Q: The target is the probable L-asparaginase (ansA) of Deinococcus radiodurans, with this sequence: MPASLPRLALIHTGGTIASRPSPDGRGLTPQTPPALPGLEGVQVSEHQPFNLPSPHVTPAHMQQLAHLIEQLAGGHDAVVVTHGTDTLEETAFFLHLCLPAGLPVVLTGSMRHAEEVSWDGPGNLLDAAQVALCPQTAGRGPLVVFGGDIFDARTVTKVHTSAVDAFGGYPGPIGRIDRTAAGPQVHYFARPEPRPTFRPVTLERRVEILYAYAGWQGEGYAGALERADGLVIAALGTGNLPPELLPLIAATDKPVVLATRTHAGPILPVYGYAGGGATLVEAGAIPASFLNAHKARLLLLVLLNLGASREDIRRVFTQGVF

The starting design is a minibinder of 80 residues: SKVTIELRVDSPEEARKILWEILYLAIKYGGEVEFYIRNGKVTFTIEVNDPEEAERIAEEIKKLAEELGLKVEVEVREKE

Here is the predicted structure of the unmutated complex.
Amino acid sequence: MPASLPRLALIHTGGTIASRPSPDGRGLTPQTPPALPGLEGVQVSEHQPFNLPSPHVTPAHMQQLAHLIEQLAGGHDAVVVTHGTDTLEETAFFLHLCLPAGLPVVLTGSMRHAEEVSWDGPGNLLDAAQVALCPQTAGRGPLVVFGGDIFDARTVTKVHTSAVDAFGGYPGPIGRIDRTAAGPQVHYFARPEPRPTFRPVTLERRVEILYAYAGWQGEGYAGALERADGLVIAALGTGNLPPELLPLIAATDKPVVLATRTHAGPILPVYGYAGGGATLVEAGAIPASFLNAHKARLLLLVLLNLGASREDIRRVFTQGVF
Amino acid sequence: SKVTIELRVDSPEEARKILWEILYLAIKYGGEVEFYIRNGKVTFTIEVNDPEEAERIAEEIKKLAEELGLKVEVEVREKE
């Protein structure tokens, strides 16, 4: 019996990779990205659930994308998603939380558009497809491929506003793809890890983020807490806040998650002064582990929409069950 | 056996005036601290393992509240 060809679903969502300068010179306008070059022996289907710049993407769009990917799973061996770079890492993490295991899903985009010299769209797109079809990719969950680097959805972040190598994160890539005359070579530096899948029906809950700074006395906290079902605070250093936040955090039954405004590193609740991370955790705050504020917000959003108790939310965040 | 010191303060504004001192005392004696608001009042609960330390903490809190001109209710209970 003849072997069937691998089946790849290519899902376009927008971004610079799908944009060109407008004819009137007023900026970039949405366009379909170029065809996937050099991918012989693969059946490609194309889908476009939305065509948005990434600042316009919402968790509802991410859930729509997750549902489409699940519908495509029975008919495909892998999925590639093109996405704008400003919120790509949030979509990747949402898919990591909400997609069942098994089907490879790789997200990518570009920092340059098609009319720029050395534009990165075709290379990123081909790399993403080849990583997605690589047998060693199975079971790793959604990945981000950018500039030949392969990133875990939990840790990847955009670390530069304009550089072609704009993606990084702590601790860094989990693998690479290099193209050779003999074909692509994909190498992973770590083995896949099992993880739960979360399946919220709706995303009606609200999670807001507050940003700590020197001299912050809790401005905006009360209003945010009233509007939201939970909060994330991008705290200082290892998870420290001004002392004014301590009684405010102690006073609510709503979950308050501490992430850090620091570029990298976990919440470490070791400081005992008023507003130090140890006192905040004792008062009921939930350390975000390694998640940055916007990924912590997505996890909290998903858990709240599943009806998780404050204690269940604490266990998921602190035990790293995601 | 654990001993609970319960401190009730009339408002978040008043609680902030004594906040650091309460937390410092709890840390000094190895106690656990919880805070919450009900009906606009702030309650601090401090758990320690030694009844004599609990009485010392309660006495220091009452003294500090007097020095700061704060109206506070302090109650010490042994947990069975």

How does it sit on the target?

A: The model finds no placement it can trust, so there are no reliable contacts to describe. All structures and outcomes here come from computation, with nothing measured in a laboratory.

Q: The first step puts I27W in the binder's first helix and G31A in the loop after it. What happens?

A: Computed binding stays as poor as before, and the starting design remains the baseline. Tryptophan offers a broad aromatic surface and alanine restricts the backbone more than glycine, but the binder still has no settled position.

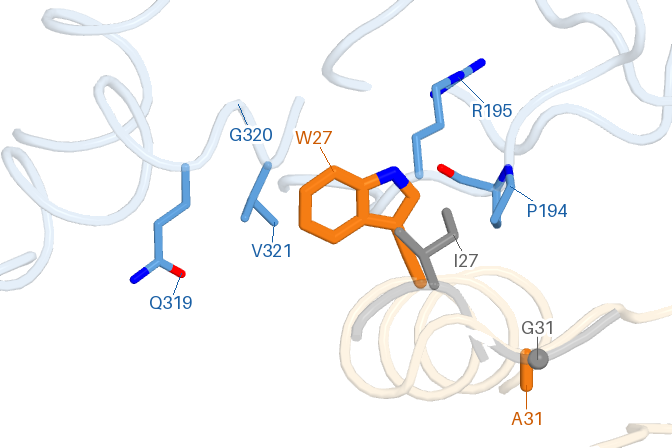
I27W and G31A near target Pro194, Arg195 and Gln319 to Val321, with the old binder laid onto the new pose, old side chains gray, new ones orange and target residues blue. In every panel, a dashed line is a polar contact in that particular model; the discussion ignores those that don't recur across predictions.

Q: What about I27M and G31A, with Y36W in the second strand?

A: By the model, this is no more likely to bind, so none is kept. A flexible methionine on the helix and a larger ring on the strand leave the docking uncertain.

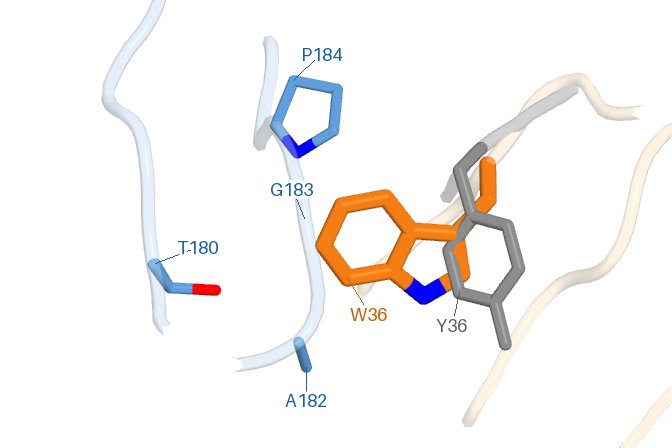
Y36W near target Thr180, Ala182, Gly183 and Pro184, with the old binder overlaid on the new pose.

Q: And L23I in the first helix, with V33T in the second strand?

A: Computed binding is equally poor, and the baseline stands. Isoleucine moves the side chain's branch closer to the backbone, while threonine swaps a methyl for a hydroxyl. Neither can be assigned a dependable partner on the target.

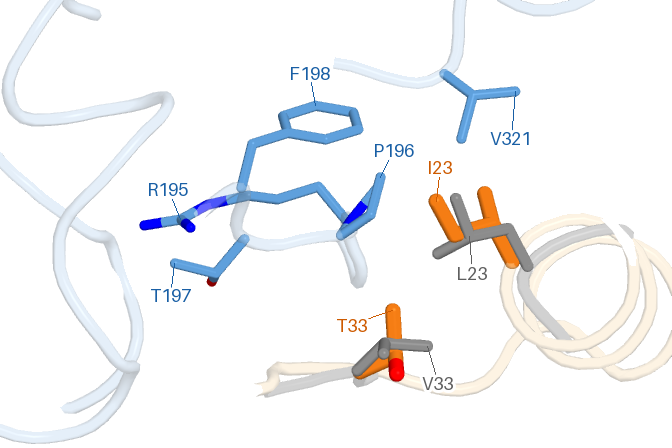
L23I and V33T near target Arg195 to Phe198 and Val321, with the old binder overlaid on the new pose.

Q: How does Y24F, also in the first helix, fare with G31A?

A: The predicted chance of binding stays low, and both are dropped. Removing the tyrosine hydroxyl makes the ring more hydrophobic, but no clear binding arrangement emerges.

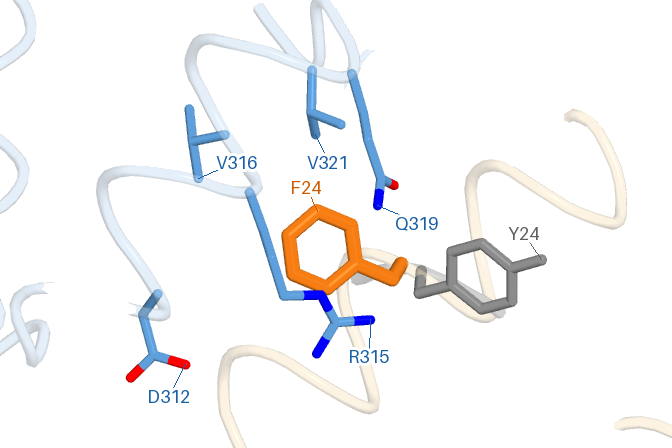
Y24F near target Asp312, Arg315, Val316, Gln319 and Val321, with the old binder overlaid on the new pose.

Q: Suppose Y24F comes with E34Q instead?

A: Computed binding is again level with the starting design, which stays the baseline. Glutamine removes a negative charge from the second strand at nearly the same size, and the binder's position remains unresolved.

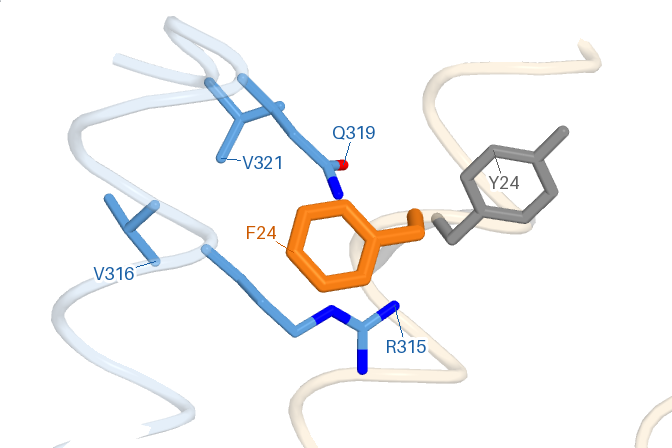
Y24F near target Arg315, Val316, Gln319 and Val321, with the old binder overlaid on the new pose.

Q: The next step combines Y24F and I27W with E47R in the third strand and V72I in a loop. What is the result?

A: Computed binding goes up, and all four mutations enter the baseline. The placement is still unreliable, so contacts cannot explain the gain. Binder Phe24 and Trp27 lie about a helical turn apart and might form a hydrophobic patch together, but no mutation can be singled out.

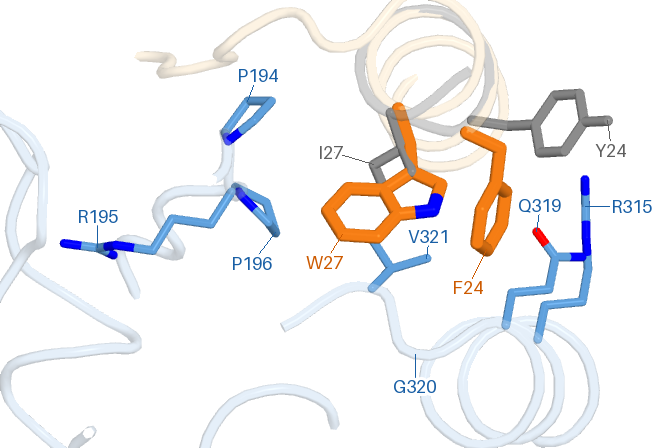
I27W and Y24F near target Pro194 to Pro196, Arg315 and Gln319 to Val321, with the old binder overlaid on the new pose.

Q: From there, what do W20R, F24E and W27Q in the first helix do, along with F35I in the second strand?

A: They make the design less likely to bind, by the model, and are discarded. Four aromatic side chains are lost, three to charged or polar ones. Losing hydrophobic surface is a plausible cause, though neither version docks convincingly.

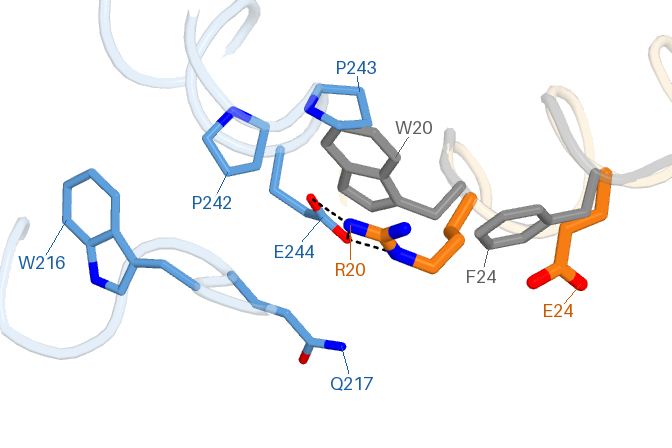
W20R and F24E near target Trp216, Gln217 and Pro242 to Glu244, with the old binder overlaid on the new pose.

Q: And W20N, F24Y and W27T, together with V33L?

A: Down goes computed binding, so the baseline holds. Both helix tryptophans become small polar residues, this time without added charge. That fits a need for large nonpolar groups on this face, but there are no trustworthy contacts to confirm it.

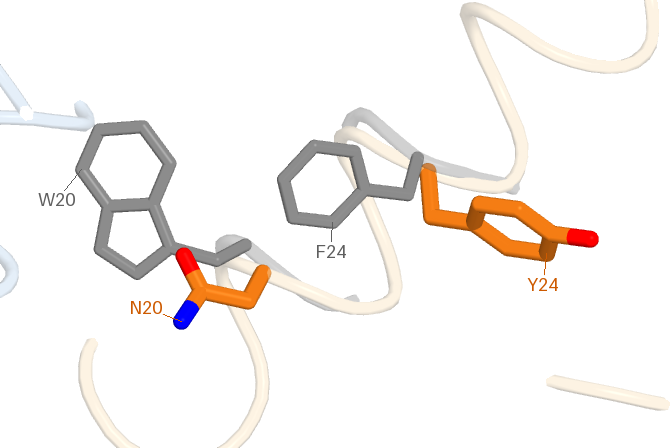
W20N and F24Y, with the old binder overlaid on the new pose and no target residue close enough to draw.

Q: What follows from L23I, W27Y and G31A, with the reversions R47E and I72V?

A: Computed binding rises, making this the baseline, and the binder now takes a defined position. Its Ile23 rests against target Pro196. Its Tyr27 lies against target Val321 and hydrogen bonds to the backbone of Gln319, while its Ala31 just grazes target Pro194. Binder Glu47 and Val72 make no lasting contact.

Proline and valine present nonpolar surfaces that suit an isoleucine and an aromatic ring. However, five mutations come together here, and L23I and G31A each appear in earlier steps without a gain, so any benefit from them probably depends on their neighbors.

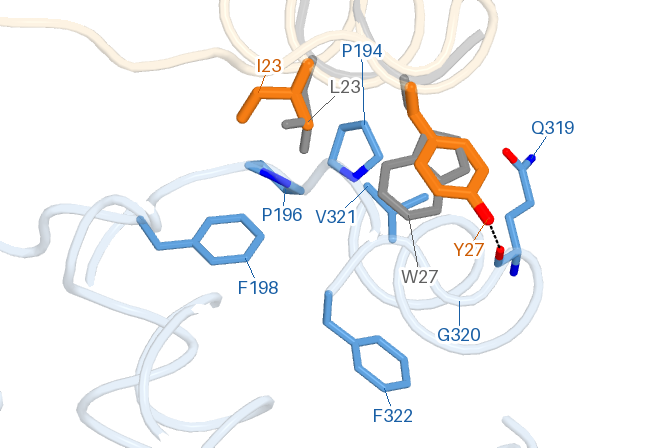
W27Y and L23I near target Pro194, Pro196, Phe198 and Gln319 to Phe322.

Q: What about E6T in the first strand, with T45W and E47R in the third?

A: The design is about as likely to bind as the baseline, by the model, and the mutations are not kept. None of these positions steadily touches the target before or after, which may be why such changes in charge and size have little net effect.

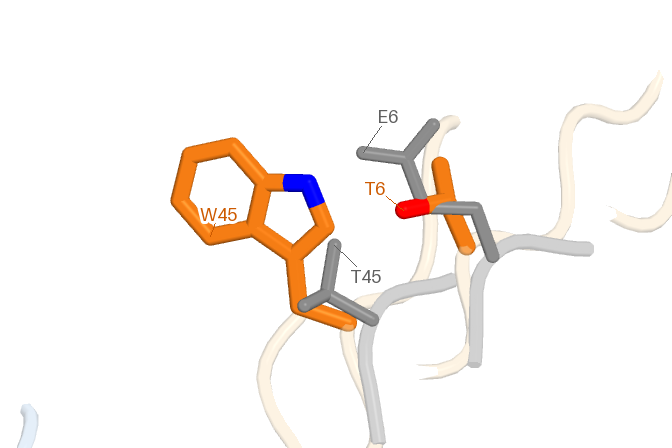
E6T and T45W, with no target residue close enough to draw.

Q: How does the design respond to L19F in the first helix, plus F35I?

A: Computed binding falls sharply, and the baseline is retained. Beforehand, binder Phe35 lightly brushes target Thr197, Arg199 and Leu306, and binder Leu19 has no stable contact. Afterward, the model can no longer place the binder reliably.

Those light contacts hardly explain so large a loss. The bulkier residue at 19 or the missing ring at 35 might disturb how the helix and strand fit together, but the two effects cannot be separated.

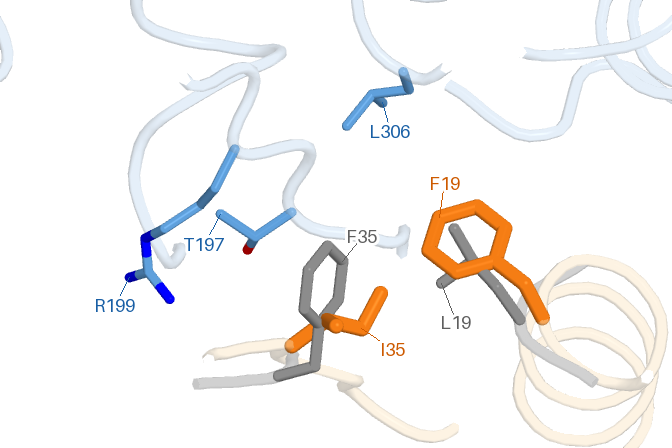
F35I and L19F, shown with target Thr197, Arg199 and Leu306.

Q: Next come Y27W, V33I and, in the third strand, T43V. How do they fare?

A: The model makes this design more likely to bind, and it becomes the baseline. Binder Trp27 gives up the tyrosine's hydrogen bond to target Gln319, keeps the contact with Val321 and extends over Pro196 and Gly320. Binder Ile33, like the valine before it, sits against target Pro196 and forms a backbone-to-backbone hydrogen bond with Thr197. Position 43 has no steady contact either way.

The wider ring may more than repay the lost hydrogen bond, although the other two mutations could contribute.

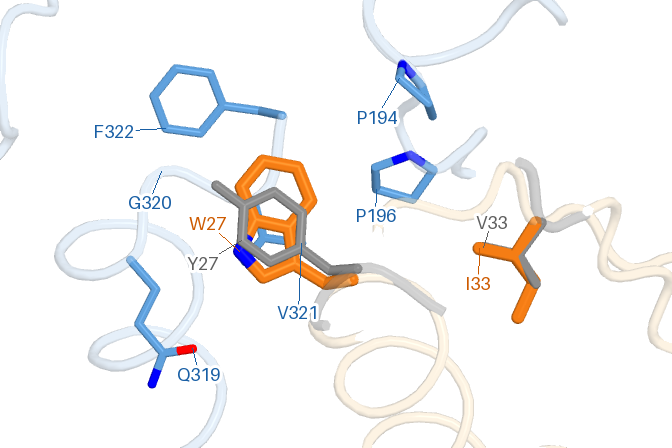
Y27W and V33I near target Pro194, Pro196 and Gln319 to Phe322.

Q: What does L7F in the first strand do, paired with the reversion V43T?

A: Computed binding goes up, and both are carried forward. Neither position has a persistent target contact before or after, so the interface offers no direct explanation. Phenylalanine might improve the binder's own packing, but that is conjecture.

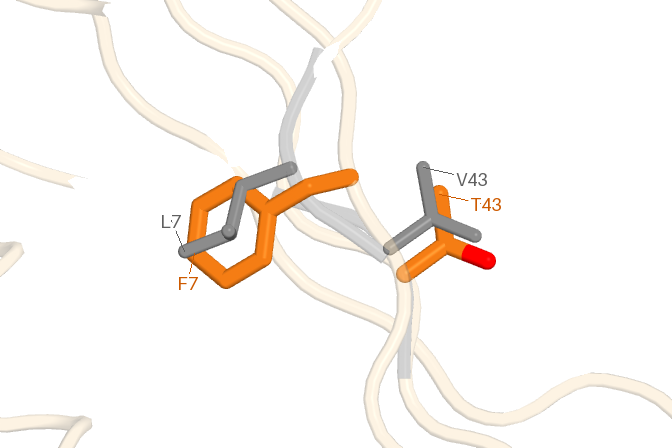
L7F and V43T, with no target residue near enough to show.

Q: And T45W on its own?

A: It lowers computed binding, so Thr45 stays. Neither side chain at 45 steadily meets the target. Elsewhere, binder Arg16 gains packing against target Gly307 and a hydrogen bond to its backbone, and binder Glu32 gains a hydrogen bond to the backbone of target Arg195. These added contacts do not account for the decline. T45W is also part of an earlier neutral step, so its cost may depend on the surrounding sequence.

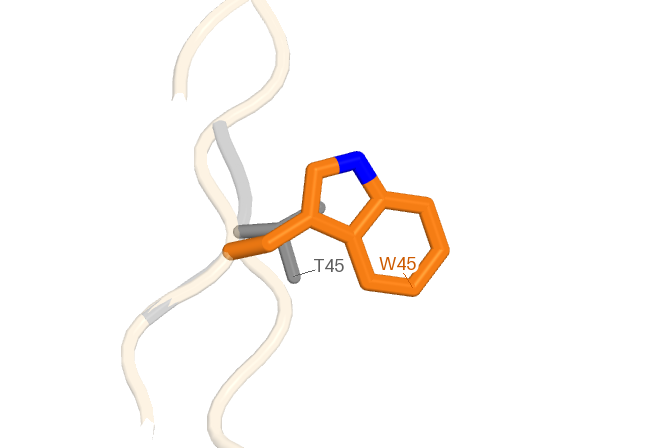
T45W, with no target residue near enough to show.

Q: Which design comes out best overall?

A: The one carrying L7F, L23I, Y24F, I27W, G31A and V33I relative to the start: SKVTIEFRVDSPEEARKILWEIIFLAWKYGAEIEFYIRNGKVTFTIEVNDPEEAERIAEEIKKLAEELGLKVEVEVREKE

By the model, it is far more likely to bind than the starting design, though its interface is predicted with only moderate confidence.

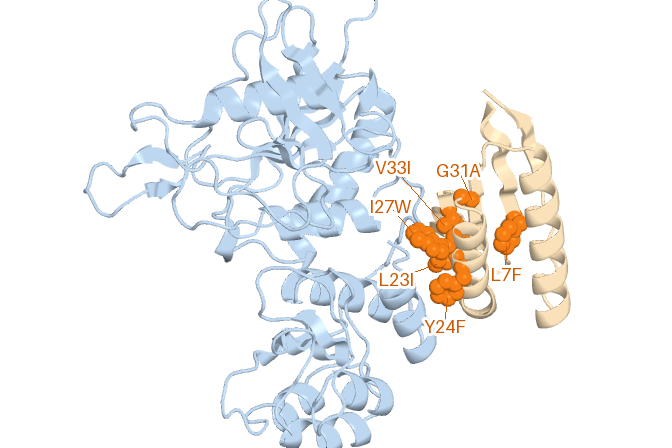
The whole final complex, with the target pale blue, the binder pale orange and side chains that differ from the start as orange spheres.

Q: What does this target want from a binder?

A: The predictions favor a helix with a broad aromatic face. Binder Trp20 lies against target Phe198, Leu303, Leu306, Ala308, Asp312 and Val316. Binder Phe24 meets target Asp312, Arg315, Val316 and Val321, and binder Trp27 covers target Pro196, Gly320 and Val321. Branched nonpolar side chains at binder positions 23 and 33 also press on Pro196.

Beside the helix, they favor a strand that hydrogen bonds through the backbone of Ile33 to target Thr197. On that strand, Phe35 contacts target Phe198 and Leu306, and Glu32 leans on target Pro194. Acidic side chains complement the site's arginines, with salt bridges from binder Glu21 to target Arg315 and from binder Glu34 to target Arg199. These preferences are inferred from modelled contacts and combined mutations, since none is tested alone.

The predictions argue against trading the helix aromatics for polar or charged residues, against pairing L19F with F35I, and against adding T45W alone.